The target is an extracellular membrane protein containing a CFEM domain, from sordariomyceta; the sequence shown may be one domain of it.

Target sequence: MKFLFVLLLTASTAYGCGDNAYRCKHPDKSVNDMWKVTHRICDELKEDDCYCSHWAEYYCDPSGDNINEFKRRCNNEGENWYWSEC

Starting minibinder sequence: NYEEDKQFLQLLQHKLRIVQQYYRQLQQQNRQQGSAQVQQQLRDARQEIRETQHLIRIWRRRVRAAQ

Modelled complex:
């Protein structure tokens, strides 16, 4: 029950991603774990989620200076965490 | 629990179909006009497919174990 519905709820409220949409990734984490990190950082920066149709994943849509800040926070989440572009 | 794991497995399988479709579109685009950008997108799609397939294997085990 934990975060399966987060993916579904985000789908109902997010718009489609344009350019400059990003998520945080880790090679050994679940999709839900990676989304939790992406969503948390996106919320901390007060930016919106968007849906990346060709990856079938939710991304953060940061603007302005928050683009680089989002990337930095993904990379700093821990070892083997990195950002990835829609 | 079983129902949650089963739903997540279905989402992963849906994601795999979507990304594989995109990969085929990128392959066609590359045959017509290969560019550094398209080639990077192909690498990204291959990686996404591998990662999604890996997660599907994990969640199939979880679903079977939860029955």
């Amino acid at each position: 029950m934990k975060f399966l519905f987060v993916l579904l709820l985000t789908a109902s409220t997010a718009y489609g991603c344009g350019d400059n949409a990003y998520r945080c990734k880790h090679p050994d984490k679940s999709v839900n774990d990676m989304w939790k990190v992406t969503h948390r950082i996106c919320d901390e920066l007060k930016e919106d989620d968007c849906y990346c149709s060709h990856w079938a994943e939710y991304y953060c849509d940061p603007s302005g200076d928050n683009i680089n800040e989002f990337k930095r926070r993904c990379n700093n989440e821990g070892e083997n965490w990195y950002w990835s572009e829609c | 629990n079983y129902e949650e794991d089963k739903q997540f497995l279905q989402l992963l399988q849906h994601k795999l179909r979507i990304v594989q479709q995109y990969y085929r579109q990128l392959q066609q685009q590359n045959r017509q006009q290969g560019s550094a950008q398209v080639q990077q997108q192909l690498r990204d799609a291959r990686q996404e497919i591998r990662e999604t397939q890996h997660l599907i294997r994990i969640w199939r085990r979880r679903v079977r174990a939860a029955q």

Every structure and every effect on binding described here was predicted by computation, not measured.

## Variant 1: Val19→Gly

The substitution Val19→Gly, in the binder's first helix, came out ahead of the starting design in the prediction. Valine had rested against target Trp55, whereas glycine only grazed that residue and target His54. On the binder's second helix, Ile49 gained contact with Trp55 and Asp44 lost it. Binder Lys15 gave up packing against target Ala56 and Glu57 but gained a hydrogen bond to the Ala56 backbone.

Glycine usually destabilizes a helix, so the gain suggests that making room for the target's loop was worth that cost. This variant became the running best.

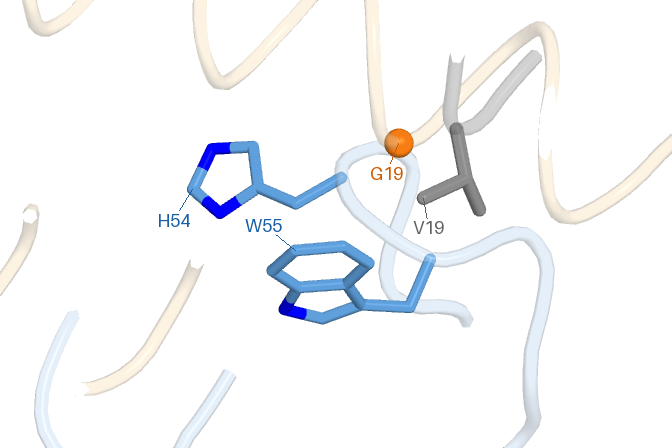
Val19→Gly beside target His54 and Trp55, with the old side chain in gray, the new residue in orange and target residues in blue. Each close-up shows one of several predicted models, with close polar atoms joined by dashes; the discussion ignores those that don't recur across predictions.

## Variant 2: Lys15→Ile

Lys15→Ile, also in the first helix, ranked far worse than the running best. Lysine had formed a salt bridge with target Glu57, hydrogen-bonded to the backbone of target Trp55 and Ala56, and lain against target Val31. With isoleucine, the model could not place the binder reliably. A branched hydrocarbon has nothing to replace lysine's charged amino group, which probably explains the loss.

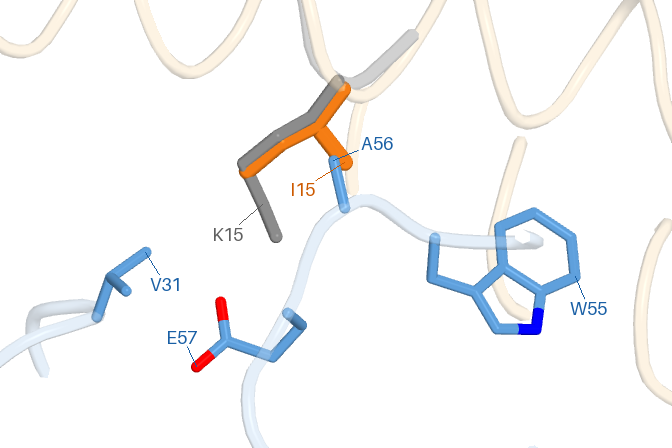
Lys15→Ile overlaid on the earlier pose, with target Val31, Trp55, Ala56 and Glu57.

## Variant 3: Glu4→Phe

Near the start of the first helix, Glu4→Phe made the design far less likely to bind, by the model. Glu4 had touched target Met1 in the starting design but had no consistent partner in the running best. Even so, the variant had no dependable binding arrangement, a result the contacts do not explain.

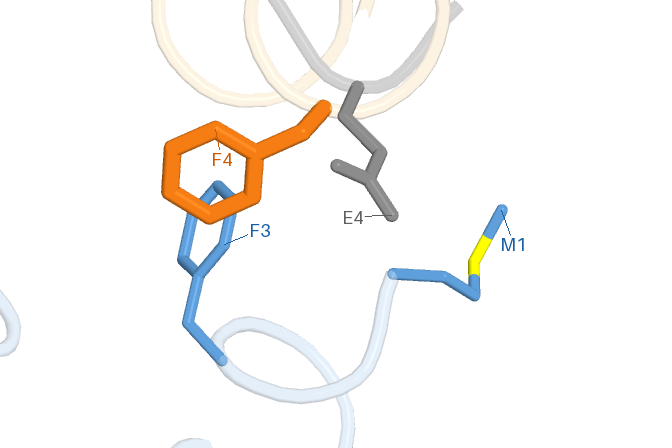
Glu4→Phe overlaid on the earlier pose, with target Met1 and Phe3.

## Variant 4: Glu48→Met

Glu48→Met, in the second helix, came out far behind in the prediction. The glutamate had made salt bridges to target Arg23 and Lys25, neighbors on one strand, while leaning against target Trp55. Methionine could in principle cover the tryptophan, but it cannot form salt bridges. The binder's position became uncertain, suggesting that nonpolar contact alone was not enough here.

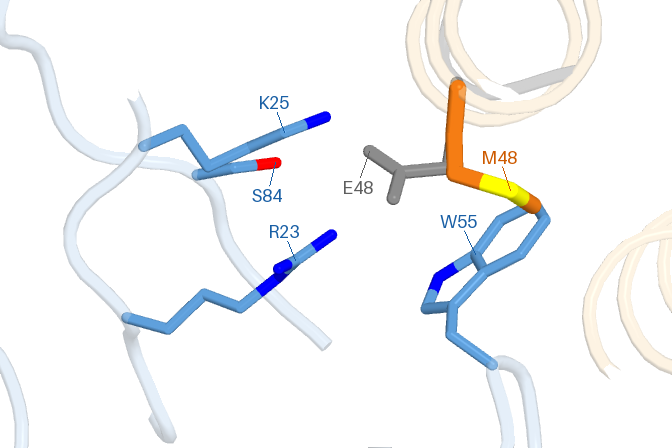
Glu48→Met overlaid on the earlier pose, with target Arg23, Lys25, Trp55 and Ser84.

## Variant 5: Glu51→Arg

One turn along the second helix, Glu51→Arg ranked far worse. Glu51 had paired with target Lys25 and hydrogen-bonded to target Tyr82, and no convincing complex emerged once it was replaced. Arginine would bring a positive charge toward an already positive patch, plausibly turning attraction into repulsion.

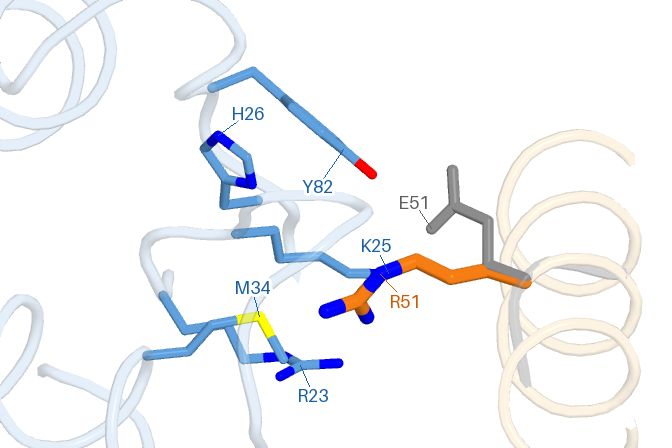
Glu51→Arg overlaid on the earlier pose, with target Arg23, Lys25, His26, Met34 and Tyr82.

## Variant 6: Ile18→Lys

With Ile18→Lys in the first helix, the design came out behind in the prediction. Isoleucine had sat against target Ala56, while lysine only brushed target Ser53, His54 and Ala56. Binder Gly19 gained a backbone-to-backbone hydrogen bond with target His54, but binder Lys15 lost its bond to the Ala56 backbone. Alanine's methyl group is probably better matched by a compact hydrophobic neighbor than by a flexible, charged one.

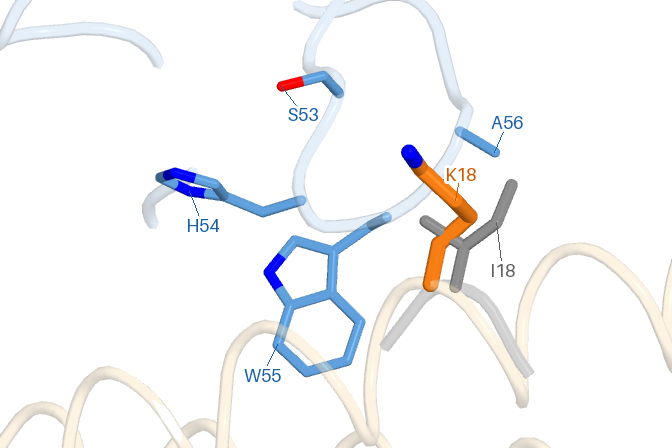
Ile18→Lys beside target Ser53, His54, Trp55 and Ala56.

## Variant 7: Glu48→Asn

The model rated Glu48→Asn, in the second helix, far less likely to bind. It found no reliable placement without the glutamate that had engaged target Arg23, Lys25 and Trp55. Asparagine is polar, unlike the methionine tried earlier, but it is neutral and shorter than glutamate. Polarity without charge or reach apparently did not suffice.

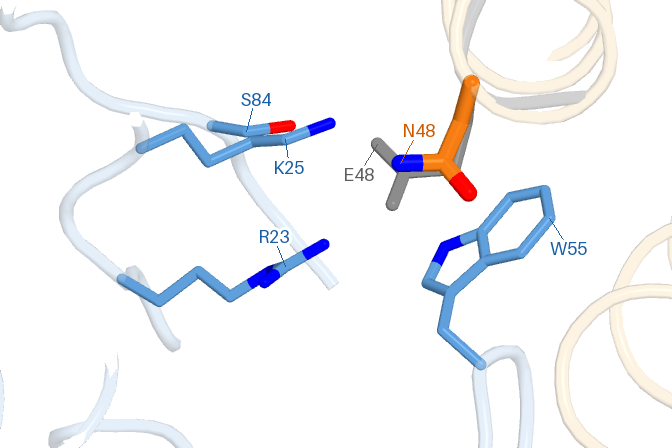
Glu48→Asn overlaid on the earlier pose, with target Arg23, Lys25, Trp55 and Ser84.

## Variant 8: Gly19→Met

Gly19→Met, in the first helix, ranked far worse than the running best. Glycine had lain just within reach of target His54 and Trp55, and methionine left the model unsure where the binder belonged. Together with the comparison against valine, this suggests that the loop approached the helix too closely to accommodate much bulk.

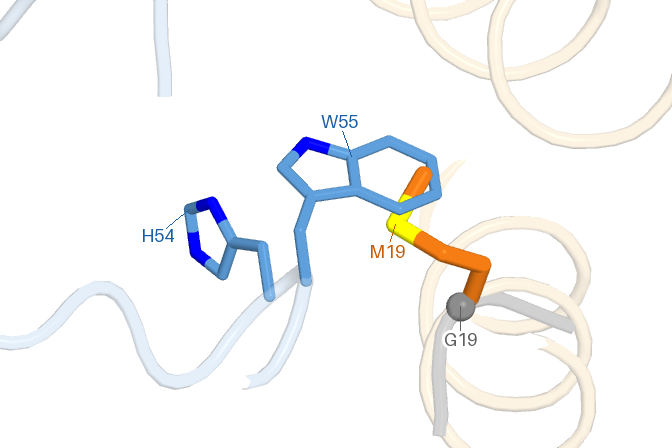
Gly19→Met overlaid on the earlier pose, with target His54 and Trp55.

## Variant 9: Lys15→Glu

Reversing a first-helix charge with Lys15→Glu put the design far behind in the prediction. The complex was no longer well defined. In the earlier arrangement, glutamate would face the like charge of target Glu57, and its side chain could not donate hydrogen bonds to the backbone of target Trp55 and Ala56. Either problem could have contributed.

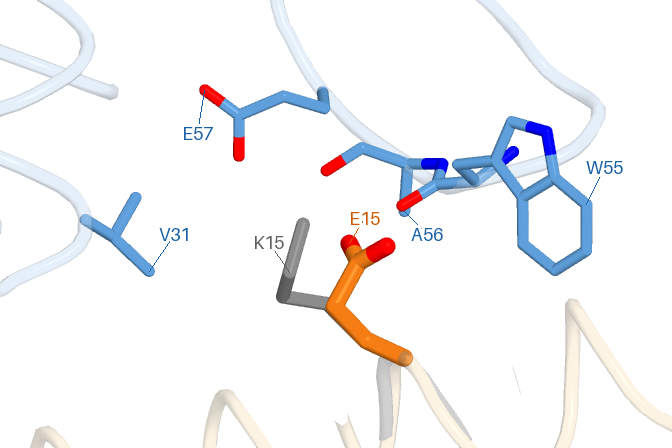
Lys15→Glu overlaid on the earlier pose, with target Val31, Trp55, Ala56 and Glu57.

## Variant 10: Glu4→Leu

Glu4→Leu, early in the first helix, was far less likely to bind, by the model. As with phenylalanine, the binder could not be docked with confidence, although the glutamate had no lasting target contact to lose. Leucine suits helices well, so poor helix formation is no obvious explanation either.

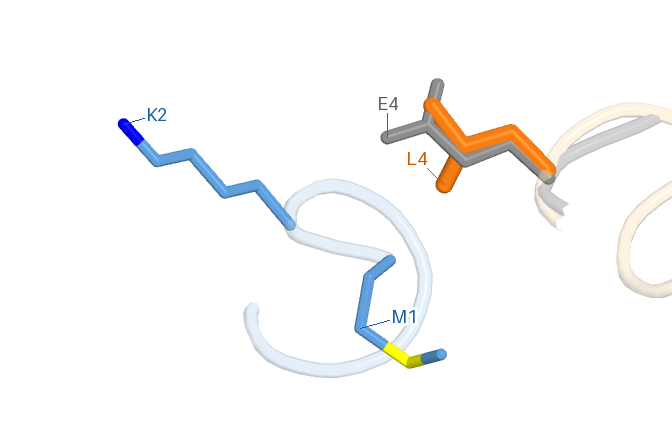
Glu4→Leu overlaid on the earlier pose, with target Met1 and Lys2.

## Variant 11: Lys15→Asn

The first-helix substitution Lys15→Asn ranked far worse and yielded no trustworthy complex. Asparagine can donate hydrogen bonds, but it is short and cannot form a salt bridge with target Glu57. Hydrophobic, acidic and neutral polar replacements had now all fared alike, suggesting that this site favored lysine's combination of length and positive charge.

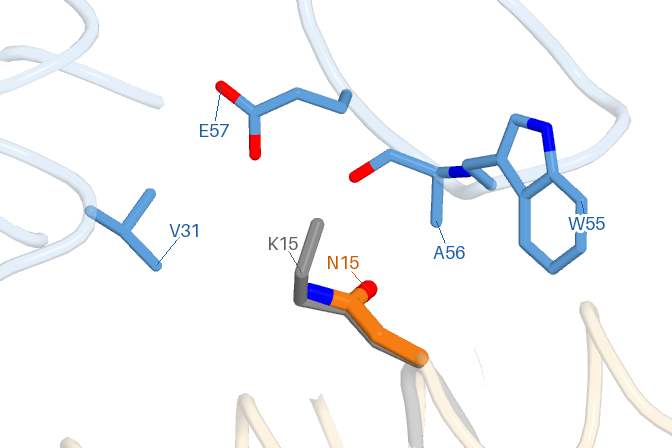
Lys15→Asn overlaid on the earlier pose, with target Val31, Trp55, Ala56 and Glu57.

## Variant 12: Glu4→Lys

Glu4→Lys came out far behind in the prediction, with the binder's placement again unresolved. Direct contacts offer no explanation. All three replacements removed a negative charge near the first helix's amino terminus, where such a charge tends to be stabilizing, but that remains only a possible cause.

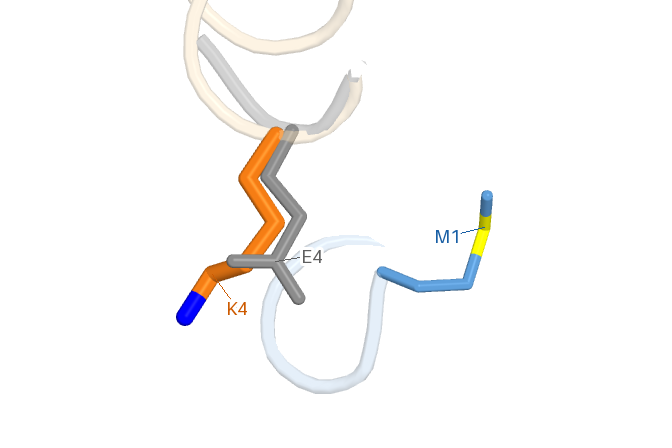
Glu4→Lys overlaid on the earlier pose, with target Met1.

## Variant 13: Trp59→Tyr

Late in the binder's second helix, Trp59→Tyr ranked better. Tryptophan had made no persistent contact with the target, and the smaller tyrosine just reached target Ser30. Meanwhile, binder Lys15 lost its hydrogen bond to the backbone of target Ala56. These small changes do not clearly account for the gain. The substitution joined Gly19 in the running best.

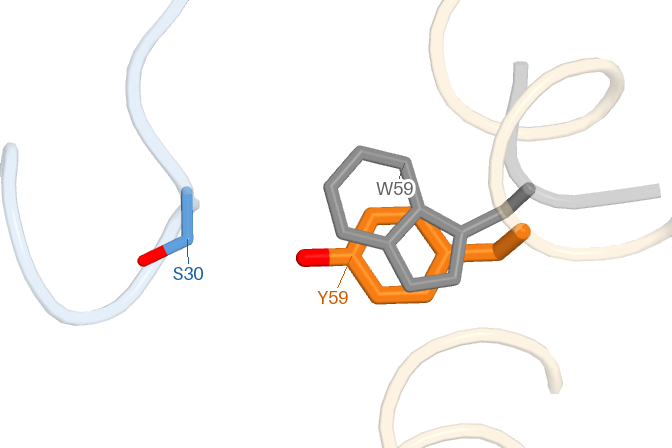
Trp59→Tyr beside target Ser30.

## Variant 14: Gln53→Arg

Gln53→Arg, in the second helix, came out about level with the new running best in the prediction. Neither side chain engaged the target consistently, which fits the neutral result. Binder Glu48 now lay near the like-charged target Glu57, with no evident net cost. The substitution was not carried forward.

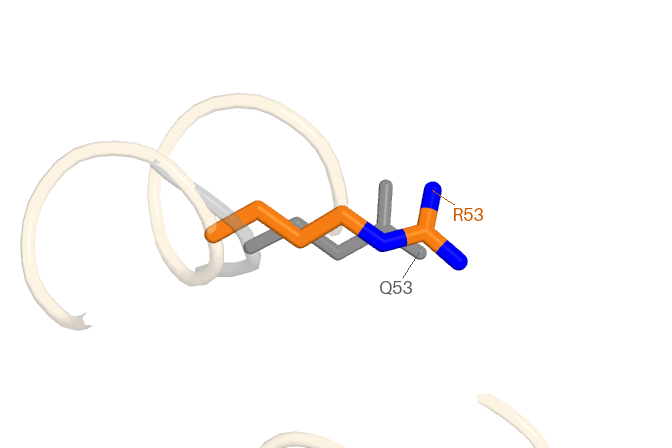
Gln53→Arg, with no target residue close enough to be drawn.

## Variant 15: Phe8→Glu

Phe8→Glu, in the first helix, made the design far more likely to bind, by the model. Phenylalanine had rested on target Asn32, whereas glutamate lay against target Ser30 and hydrogen-bonded to the backbone of target Val31. Binder Leu11 and Lys15 also packed against Val31, and the binder's own His54 gained a hydrogen bond to target Asp28.

Val31 lies where a target loop gives way to a helix. Backbone NH groups are often exposed at such places, so a carboxylate may have supplied a partner that an aromatic ring could not. Glu8 was kept in the running best, alongside Gly19 and Tyr59.

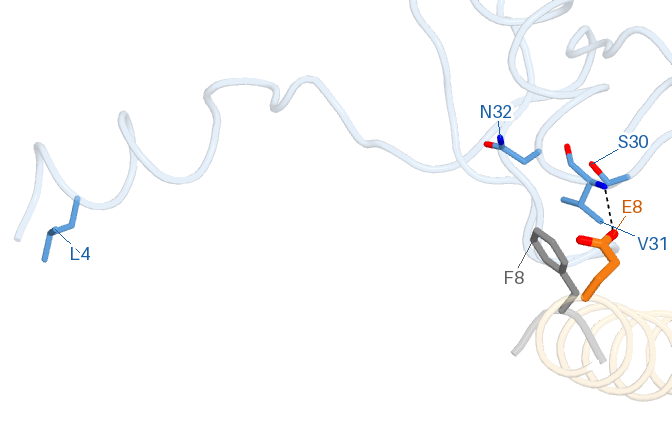
Phe8→Glu beside target Leu4, Ser30, Val31 and Asn32.

## Variant 16: Glu48→Arg

The second-helix charge reversal Glu48→Arg ranked worse. Arginine stayed against target Trp55 but exchanged the salt bridges with target Arg23 and Lys25 for hydrogen bonds to target Ser84 and the backbone of target Glu85. Binder Lys15 regained its bond to the target Ala56 backbone. However, binder Ile49, Glu51 and His54 lost their respective contacts with target Trp55, Tyr82 and Asp28.

Arginine's ability to reach other polar partners may explain why a defined complex survived. The comparison with methionine and asparagine is imperfect, though, because those were tried on an earlier running best.

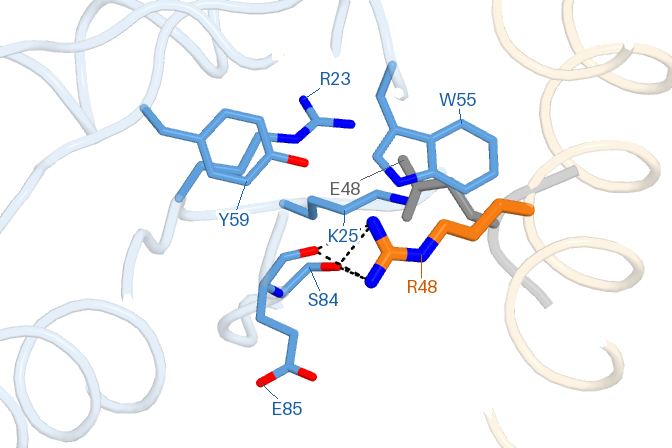
Glu48→Arg beside target Arg23, Lys25, Trp55, Tyr59, Ser84 and Glu85.

## Variant 17: Ala45→Val

Ala45→Val, in the second helix, fell far behind in the prediction. Both residues touched target Trp55, but the surrounding contacts shifted. Binder Tyr22 lost Trp55, binder Ile18 moved from target Ala56 to target His54, and binder His54 lost its bond to target Asp28. Binder Glu48 gained packing against target Lys25. Valine's branched bulk probably crowded the tryptophan and disturbed its fit against both helices.

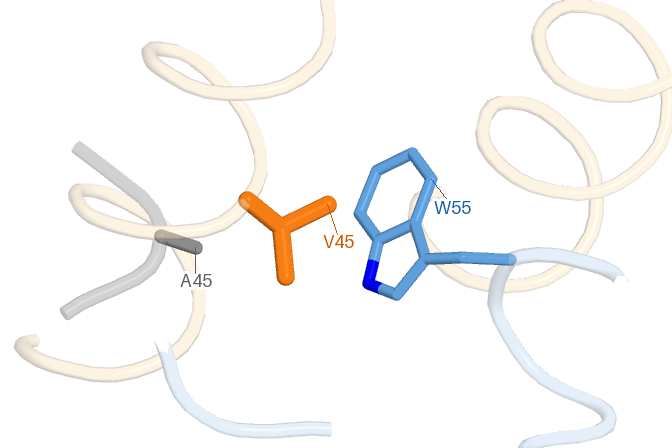
Ala45→Val beside target Trp55.

## Variant 18: His14→Gln

With His14→Gln in the first helix, the design ranked about the same. Histidine had only skimmed target Ala56, and glutamine found no regular partner, so that marginal contact apparently contributed little. The running best kept its histidine.

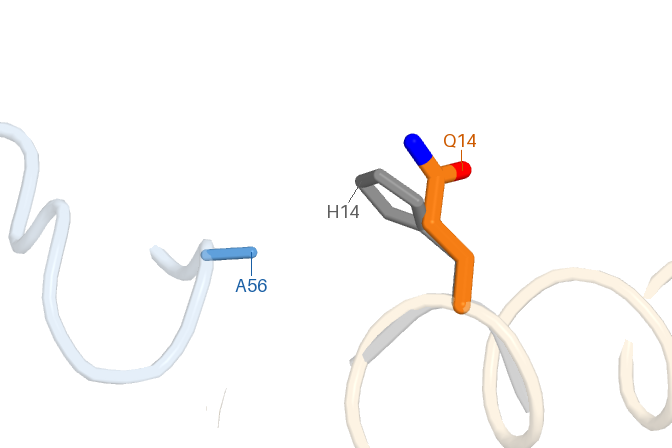
His14→Gln beside target Ala56.

## Variant 19: Tyr22→Asn

By the model, Tyr22→Asn in the first helix left the design far less likely to bind. Tyrosine had lain against target His54 and Trp55. With asparagine, the binder adopted a different pose, in which the new residue met target Tyr51. A small amide offers much less surface than an aromatic ring and probably could not hold the original arrangement.

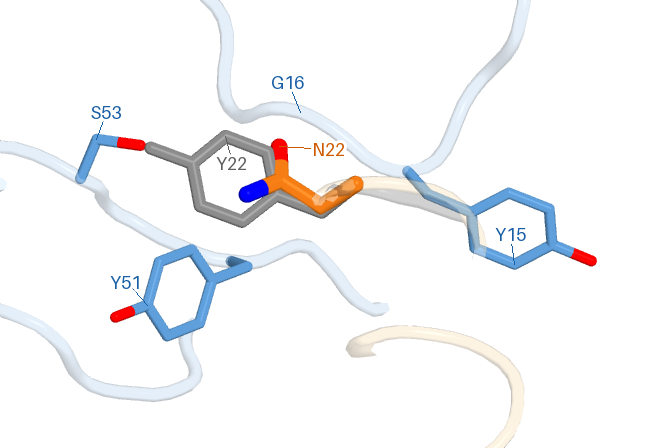
Tyr22→Asn with the old binder overlaid on the new pose, beside target Tyr15, Gly16, Tyr51 and Ser53.

## The final design and the target's preferences

The best design overall was variant 15, which carried Phe8→Glu, Val19→Gly and Trp59→Tyr. It ranked far better than the starting design, and its interface was predicted with confidence.

Final sequence: NYEEDKQELQLLQHKLRIGQQYYRQLQQQNRQQGSAQVQQQLRDARQEIRETQHLIRIYRRRVRAAQ

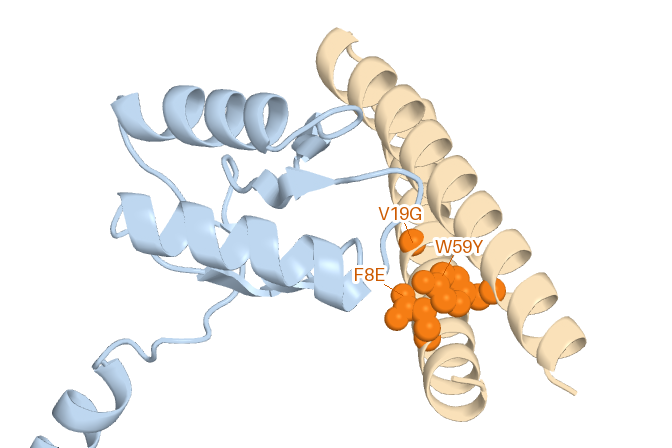
The whole final complex, with the target in pale blue, the binder in pale orange and the side chains that differ from the start as orange spheres.

The predictions favored a close fit around the target's His54–Trp55 loop and adjacent Ala56. On the binder, that meant very small residues at positions 19 and 45, an aromatic ring at 22 and a hydrophobic side chain at 18. Binder Ile49, Leu11 and Leu55 added packing against target Trp55, Val31 and Asp28, respectively, although none was varied. Tyrosine was preferred to tryptophan at binder position 59, for unclear reasons.

Around that core, the predictions favored matched polar partners: binder Lys15 for target Glu57 and the nearby backbone, binder Glu48 and Glu51 for the positive patch of target Arg23 and Lys25, and binder Glu8 for the backbone of target Val31.

By the model, the changes to avoid in the binder were added bulk at 19 or 45, lysine at 18, loss of the ring at 22, removal or reversal of the charge at 15 or 48, and reversal at 51. Glu4 was also best left in place, even though it had no consistent contact with the target.